# Side-chain replacements in a minibinder against a SWIM-type domain protein

The surface covered by this 90-residue minibinder is mostly helical, with hydrophobic side chains set among polar and charged ones and smaller contributions from loops and strands. It belongs to a SWIM-type domain-containing protein from Methanobacteriaceae.

Target sequence: MASRIIEGYKLYKNNDVIIEHYEPDHVIFKVKNNKNTDYYIVSMIYGYWNCDCADYQFRNQRNPGSFYCKHLQAAQFKLHDLLENKKEGNS

Starting binder: QVYVKIIDKLLNFLEKLRKGKIDDKALREIVKLVEAAGPTSSMVKKLFKLHFSAFVQNWEPRKGKFSKDEAEILIEIFKEVRENVFLDEQ

Backbone model:
Amino acid sequence: MASRIIEGYKLYKNNDVIIEHYEPDHVIFKVKNNKNTDYYIVSMIYGYWNCDCADYQFRNQRNPGSFYCKHLQAAQFKLHDLLENKKEGNS
Amino acid sequence: QVYVKIIDKLLNFLEKLRKGKIDDKALREIVKLVEAAGPTSSMVKKLFKLHFSAFVQNWEPRKGKFSKDEAEILIEIFKEVRENVFLDEQ
Repeated sequence: MASRIIEGYKLYKNNDVIIEHYEPDHVIFKVKNNKNTDYYIVSMIYGYWNCDCADYQFRNQRNPGSFYCKHLQAAQFKLHDLLENKKEGNS
Repeated sequence: QVYVKIIDKLLNFLEKLRKGKIDDKALREIVKLVEAAGPTSSMVKKLFKLHFSAFVQNWEPRKGKFSKDEAEILIEIFKEVRENVFLDEQ
């Protein structure tokens, strides 16, 4: 079974992550679901990550913040691109 | 270039893993180095720490059983992360 970080990387490379809102401490992402007709919502608000998918919600019941679903991992990779694009735009 | 050195140790660990060798002591050292680095204001370093934490979380329940193909993908991932951190540490 592939790890969640690998699955998240694949989502990111496939351009399945869209940035809906960006401020330095408040970012909202949309990550495609299996049907490509709807999205899971991933947020980073003041350093706290959240995803509305079942995997994240279920696995974090007992130990909040202990697991990162593939959608959250994908969003983190997309954030790298945003930060790199801002550096390129400034040069 | 503290983080670049940590990521280089991680990449070396992953290369051994790709060849079927588990250097558990090296991984434990890397975990300690990441913890000792402490909080950072750098977003790319925060993202590395989150990716590394996710890797460790997947490592523990799988008892280190990753395929060669999975190890190769992990190497690709952390090489990309290293590039971003290297630019940040300049």

The binder's helix 3 runs from the target's Leu79 and Leu83, past Gln76 and Tyr68, to its amino terminus. Helix 4 covers the target's Ile5, Ile6 and Tyr9 and extends toward its Asp81 and Glu84. All structures and changes in binding here are computed, not measured. Each variant is made from the running best, initially the starting binder, and compared with it.

## L50P/Q57I

In binder helix 3, Leu50 rests against the target's Tyr68 and Gln76, while Gln57 hydrogen-bonds to the backbone of target Ser66. With proline and isoleucine in their places, predicted binding is reduced.

No reliable bound structure emerges. Proline may disrupt the helix, and isoleucine has no side-chain hydrogen bond to offer, so either could be responsible.

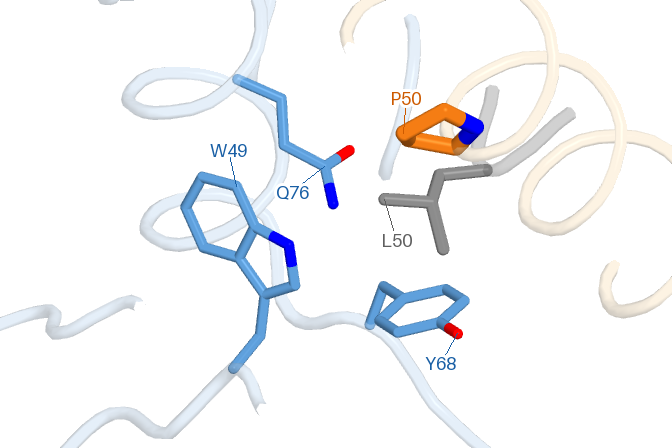
L50P is overlaid on the starting pose near target Trp49, Tyr68 and Gln76, with the old side chain gray, the new one orange and target residues blue. Each close-up shows one of several predicted models, with close polar atoms joined by dashes; the text counts only contacts that most of the models share.

## E80K/E83K

Two glutamates in binder helix 4 become lysines. Glu80 hydrogen-bonds to the target's Tyr9 and Tyr12 and lies near its Asp81, while Glu83 has no lasting contact. The variant is predicted to bind far better and becomes the running best.

Lys80 retains the bond to Tyr12, lies against target His80 and forms a salt bridge with Asp81. Lys83 pairs with target Glu84. Turning repulsion into attraction along this acidic patch probably explains the gain, though the two contributions are not separated.

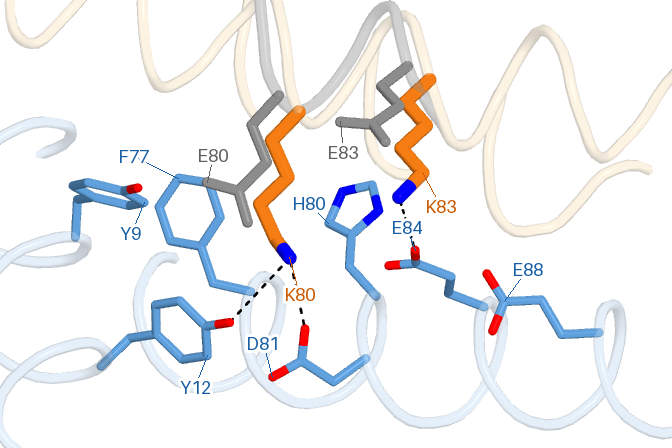
E80K/E83K is shown with target Tyr9, Tyr12, His80, Asp81 and Glu84.

## H51A/I77V

Binder His51, in helix 3, touches the target's Ile5, Gln76 and Phe77 and hydrogen-bonds to its Gln73 and His80. Binder Ile77, in helix 4, meets target Ile5, Tyr9 and Phe77. Shortening them to alanine and valine greatly reduces predicted binding.

Ala51 only grazes the target, without either hydrogen bond, and Val77 no longer reaches Ile5. Together they probably leave the middle of the interface underfilled.

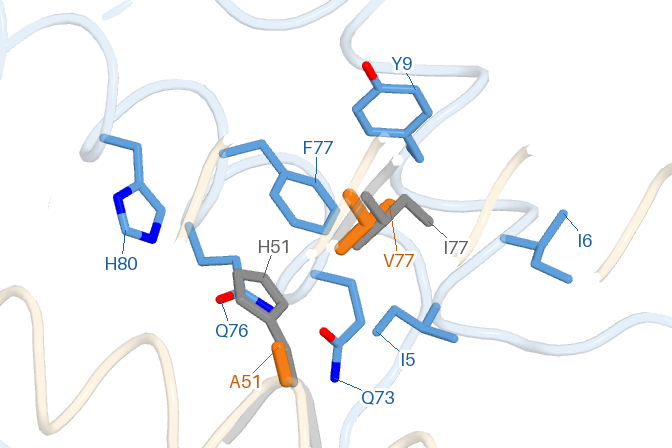
H51A/I77V is shown with target Ile5, Tyr9, Gln73, Gln76 and Phe77.

## K80I

Isoleucine replaces binder Lys80, which engages the target's Tyr12, His80 and Asp81. Predicted binding is essentially unchanged, and lysine stays.

Ile80 gives up those contacts and leans on target Tyr9. This packing may offset the lost salt bridge, or the earlier gain may owe more to removing Glu80 or adding Lys83 than to Lys80 itself.

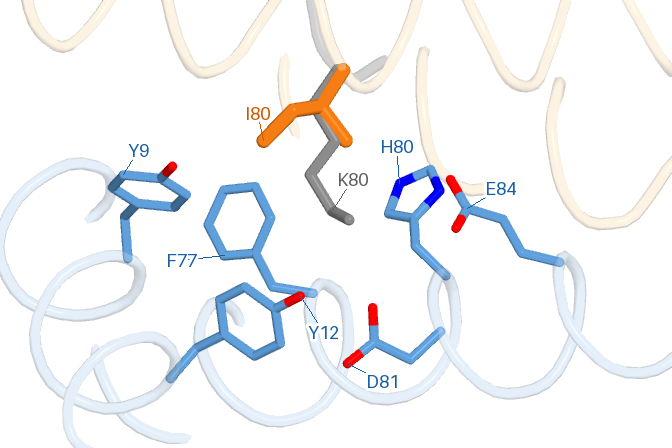
K80I is shown with target Tyr9, Tyr12, His80 and Asp81.

## A54T

Ala54, in binder helix 3, touches target Tyr68. Threonine here leaves predicted binding about the same, so the running best keeps alanine.

Thr54 instead contacts target Gln73 and hydrogen-bonds to it. The new bond may only repay the lost contact and the cost of taking polar groups out of water.

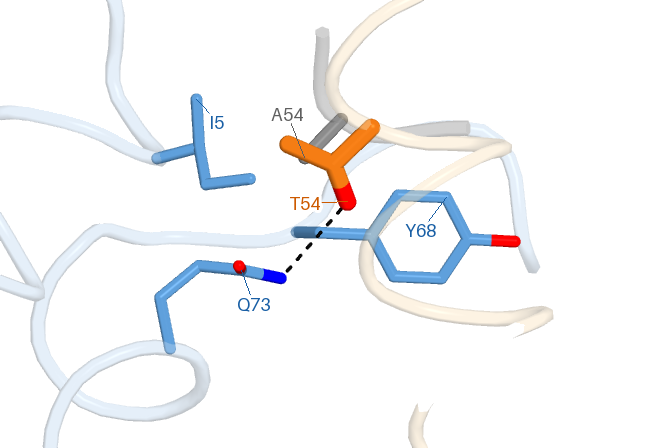
A54T is shown with target Ile5, Tyr68 and Gln73.

## H51F

Phenylalanine replaces binder His51, the hydrogen-bond partner of target Gln73 and His80. This variant is predicted to bind worse.

Phe51 sits against target Gln76, Phe77 and His80 but makes neither bond. The binder's Ile77 and Phe78 also lose target Ile5, and its Lys80 loses the salt bridge. The larger, nonpolar ring seems to disturb the neighboring helix as well as its own site.

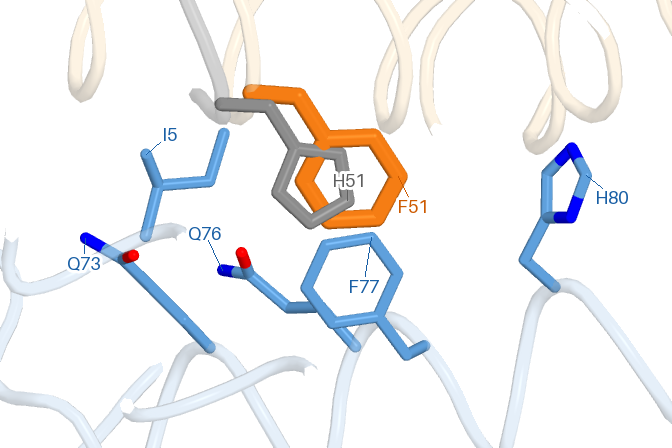
H51F is shown with target Ile5, Gln73, Gln76, Phe77 and His80.

## M43V/L47H

In binder helix 3, Met43 covers target Met44, Leu79 and Leu83, and Leu47 covers target Gln76, Leu79 and His80. With valine and histidine respectively, predicted binding is sharply reduced.

The complex cannot be modelled with confidence. A shorter side chain at 43 and a more polar one at 47 plausibly suit this largely hydrophobic patch poorly.

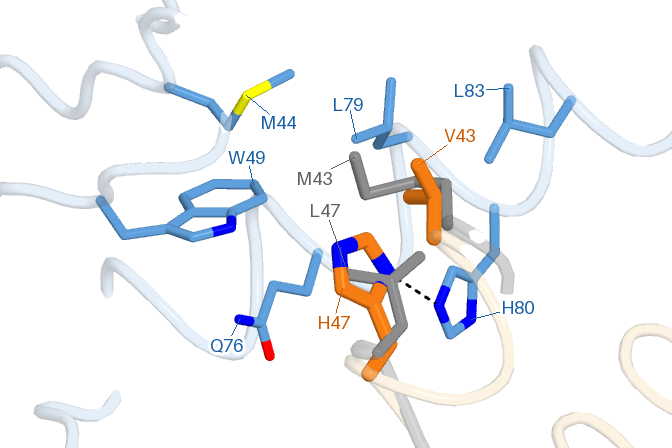
M43V/L47H is shown with target Met44, Gln76, Leu79, His80 and Leu83.

## H51Y

Binder His51, bridging target Gln73 and His80 beside Phe77, becomes tyrosine. The variant is predicted to bind far worse.

Its placement is too uncertain to assign contacts. Tyrosine can hydrogen-bond, but its hydroxyl lies well beyond the reach of histidine's nitrogens and may not fit here.

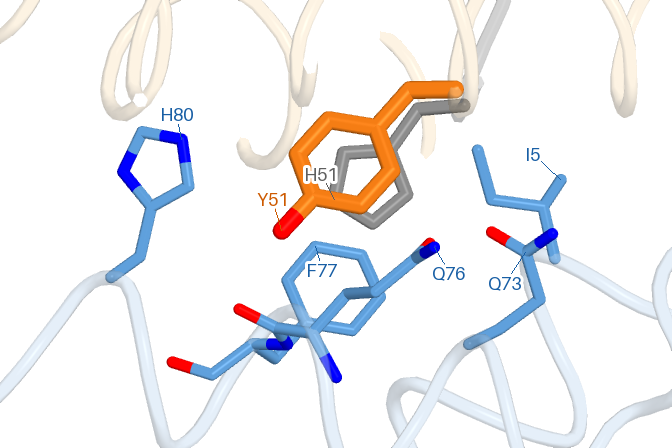
H51Y is shown with target Gln73, Gln76, Phe77 and His80.

## H51M/K80N

Methionine replaces binder His51, which bonds to target Gln73 and His80, and asparagine replaces binder Lys80, the partner of target Tyr12 and Asp81. Predicted binding is greatly reduced.

Met51 touches target Gln76 and Phe77 without hydrogen bonds, while Asn80 bonds to target Tyr9 and makes no salt bridge. Since position 80 tolerates isoleucine, losing histidine is the likelier cause, although this pair cannot establish that.

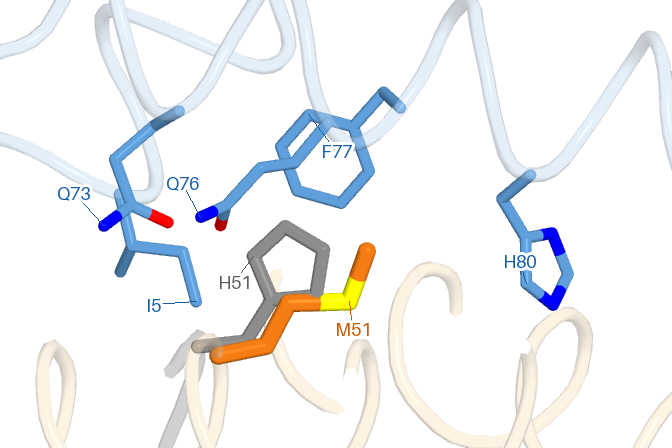
H51M is shown with target Gln73, Gln76, Phe77 and His80.

## L47K/K80R

Binder Leu47, against target Gln76, Leu79 and His80, becomes lysine, and binder Lys80, paired with target Asp81, becomes arginine. The result is predicted to bind much worse.

No dependable pose is found. Arginine preserves the charge at 80, so suspicion falls on burying a charge at 47, though neither replacement is tested alone.

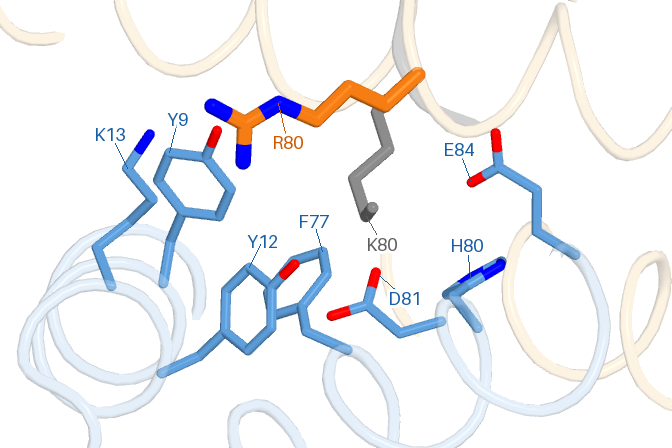
K80R is overlaid on the earlier pose near target Tyr12, His80, Asp81 and Glu84.

## S53I/F55K

In binder helix 3, Ser53 touches target Tyr68, whereas Phe55 has no persistent target contact. Replacing them with isoleucine and lysine strongly reduces predicted binding.

The bound arrangement is uncertain, so contacts offer no explanation. Isoleucine might crowd Tyr68, or lysine might unsettle the binder's own packing.

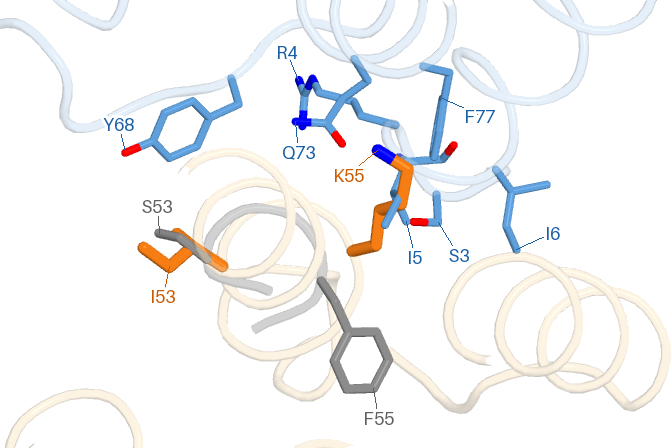
S53I/F55K is overlaid on the earlier pose near target Ile5, Tyr68, Gln73 and Phe77.

## A54M/F55I

Methionine replaces binder Ala54, next to target Tyr68, and isoleucine replaces binder Phe55, which lacks a steady target partner. The variant is predicted to bind worse.

Met54 lies against target Gln73, and Ile55 stays unengaged. The binder loses hydrogen bonds from His51 to Gln73 and from Gln57 to target Ser66, perhaps because the pair shifts how helix 3 sits.

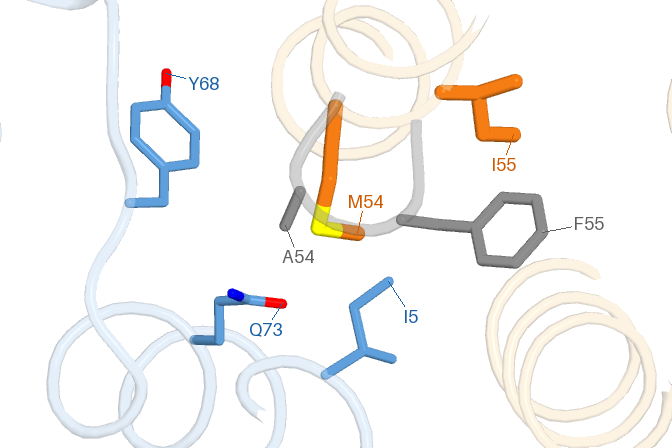
A54M/F55I is shown with target Ile5, Tyr68 and Gln73.

## S53N/I77W

Binder Ser53, beside target Tyr68, becomes asparagine, and binder Ile77, nestled among target Ile5, Tyr9 and Phe77, becomes tryptophan. Predicted binding is reduced by a wide margin.

There is no trustworthy model of this complex. Tryptophan may overfill the hydrophobic site, but both variants that alter Ser53 fare poorly, so that replacement may matter too.

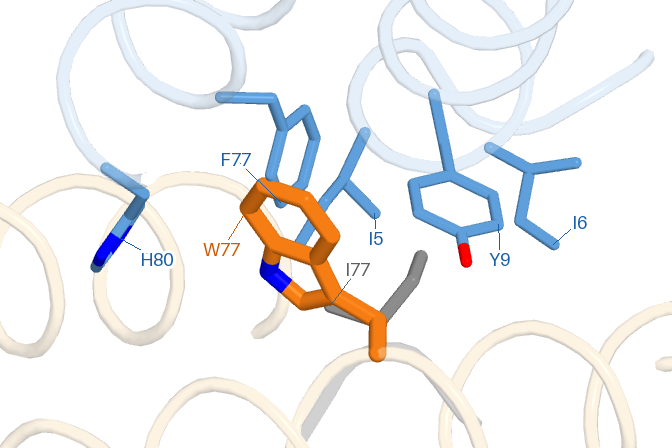
I77W is overlaid on the earlier pose near target Ile5, Tyr9 and Phe77.

## F55W

Binder Phe55, with no regular hold on the target, is enlarged to tryptophan. Predicted binding is about unchanged, and phenylalanine is retained.

Trp55 reaches target Ile5. Several binder side chains already touch that residue, which may be why another adds little.

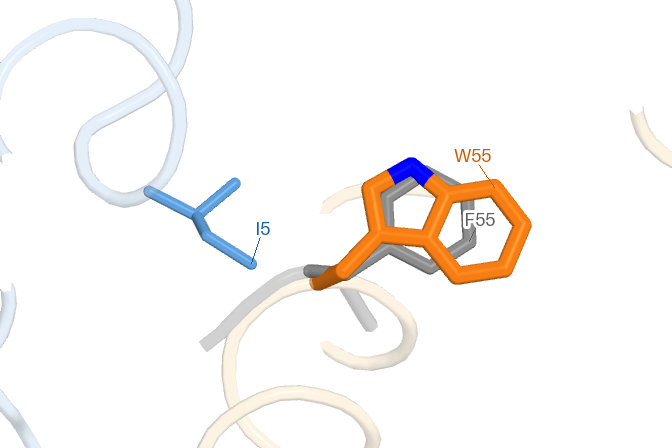
F55W is shown with target Ile5.

## H51W

Tryptophan takes the place of binder His51 between target Gln73 and His80. The variant is predicted to bind far worse.

Trp51 touches target Ile5, Gln76, Phe77 and His80 and hydrogen-bonds to Gln76. However, both original bonds disappear, and the binder's Leu47, Leu50 and Gln57 lose contacts with target Leu79, Gln76 and Ser66 respectively. The bulky ring probably fits at its neighbors' expense.

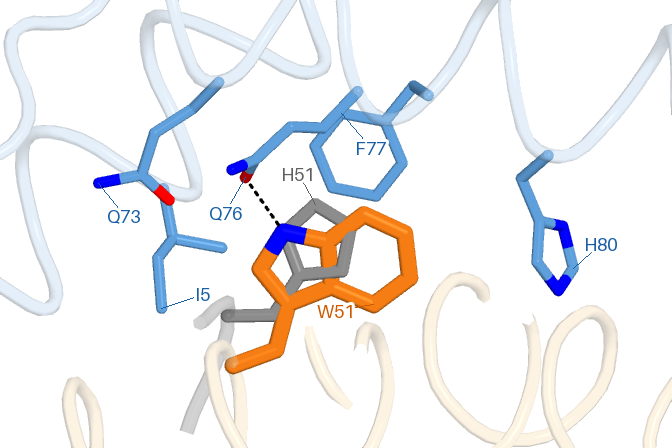
H51W is shown with target Ile5, Gln73, Gln76, Phe77 and His80.

## N58E

Asn58, in binder helix 3, touches and hydrogen-bonds to target Ser3. With glutamate here, predicted binding is improved, and the variant becomes the running best.

Glu58 keeps the Ser3 contacts and adds hydrogen bonds to the backbone of target Arg4 and Ile5. Backbone NH groups in a helix's first turn lack partners within the helix, so the carboxylate probably helps by capping them. The gain comes despite a lost salt bridge between binder Glu76 and target Lys13.

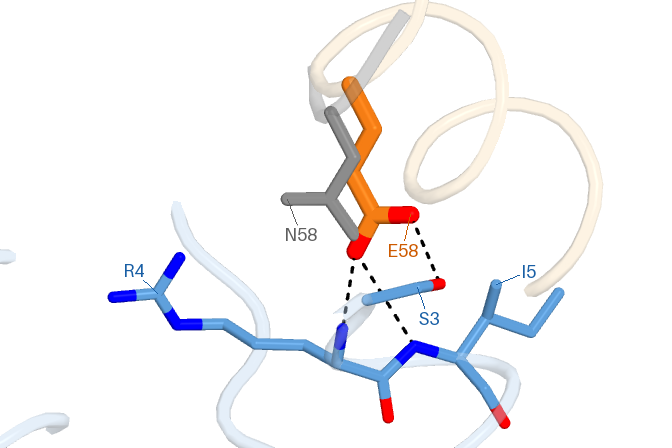
N58E is shown with target Ser3, Arg4 and Ile5.

## L50I/A54T

Binder Leu50, now against target Trp49, Tyr68 and Gln76, becomes isoleucine, and binder Ala54, also on Tyr68, becomes threonine. The pair is predicted to bind better and is carried forward.

Ile50 keeps Tyr68 and Gln76, while Thr54 touches target Arg4 and bonds to target Gln73. Arg4 also gains a hydrogen bond with binder Gln57 and a salt bridge with binder Glu58. The Glu76 salt bridge returns, though Tyr68 loses some packing. A54T alone made little difference before Glu58 was present, so the benefit may come from Ile50 or from the replacements acting together.

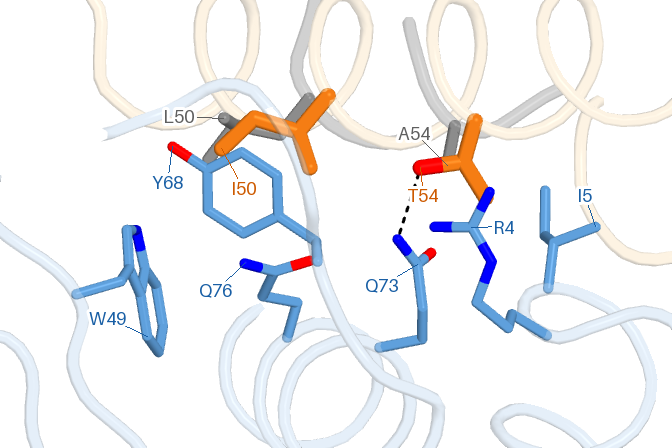
L50I/A54T is shown with target Arg4, Trp49, Tyr68, Gln73 and Gln76.

## L50I/A54T/N58E/E80K/E83K

The best design overall combines these five replacements. It has a confidently modelled interface and is predicted to bind far better than the start.

Final binder: QVYVKIIDKLLNFLEKLRKGKIDDKALREIVKLVEAAGPTSSMVKKLFKIHFSTFVQEWEPRKGKFSKDEAEILIEIFKKVRKNVFLDEQ

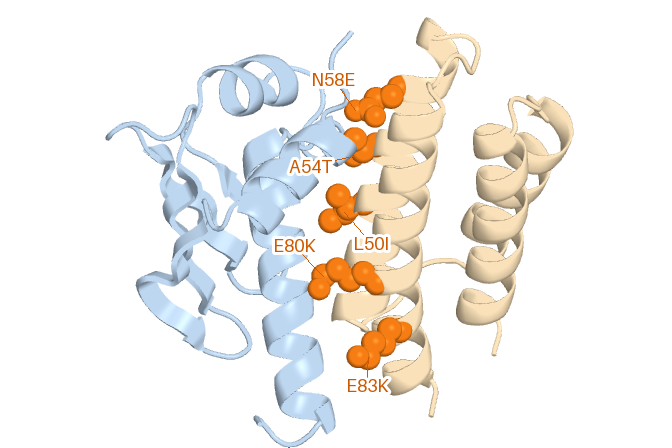
The whole final complex is shown with the target pale blue, the binder pale orange and side chains that differ from the start as orange spheres.

## What this target wants from a binder

At the center, the predictions favor histidine at binder position 51, compact and able to hydrogen-bond to both target Gln73 and His80. Around it they favor hydrophobic side chains of moderate size: Met43 and Leu47 over target Leu79, and Ile77 among target Ile5, Tyr9 and Phe77. The evidence for those three comes only from paired replacements.

Toward the edges, the predictions favor complementary charge. Glutamate at binder position 58 suits the start of the target's first helix, and lysines at 80 and 83 suit its acidic patch, although isoleucine serves about as well at 80. With Glu58 present, the binder's Ile50 and Thr54 are favored as a pair.

The predictions argue against larger rings at binder position 51 and a pair of acids facing target Asp81 and Glu84. More tentatively, they disfavor proline within helix 3, polar or charged residues at 47, added bulk at 53 or 77, a long side chain at 54 and loss of the aromatic ring at 55.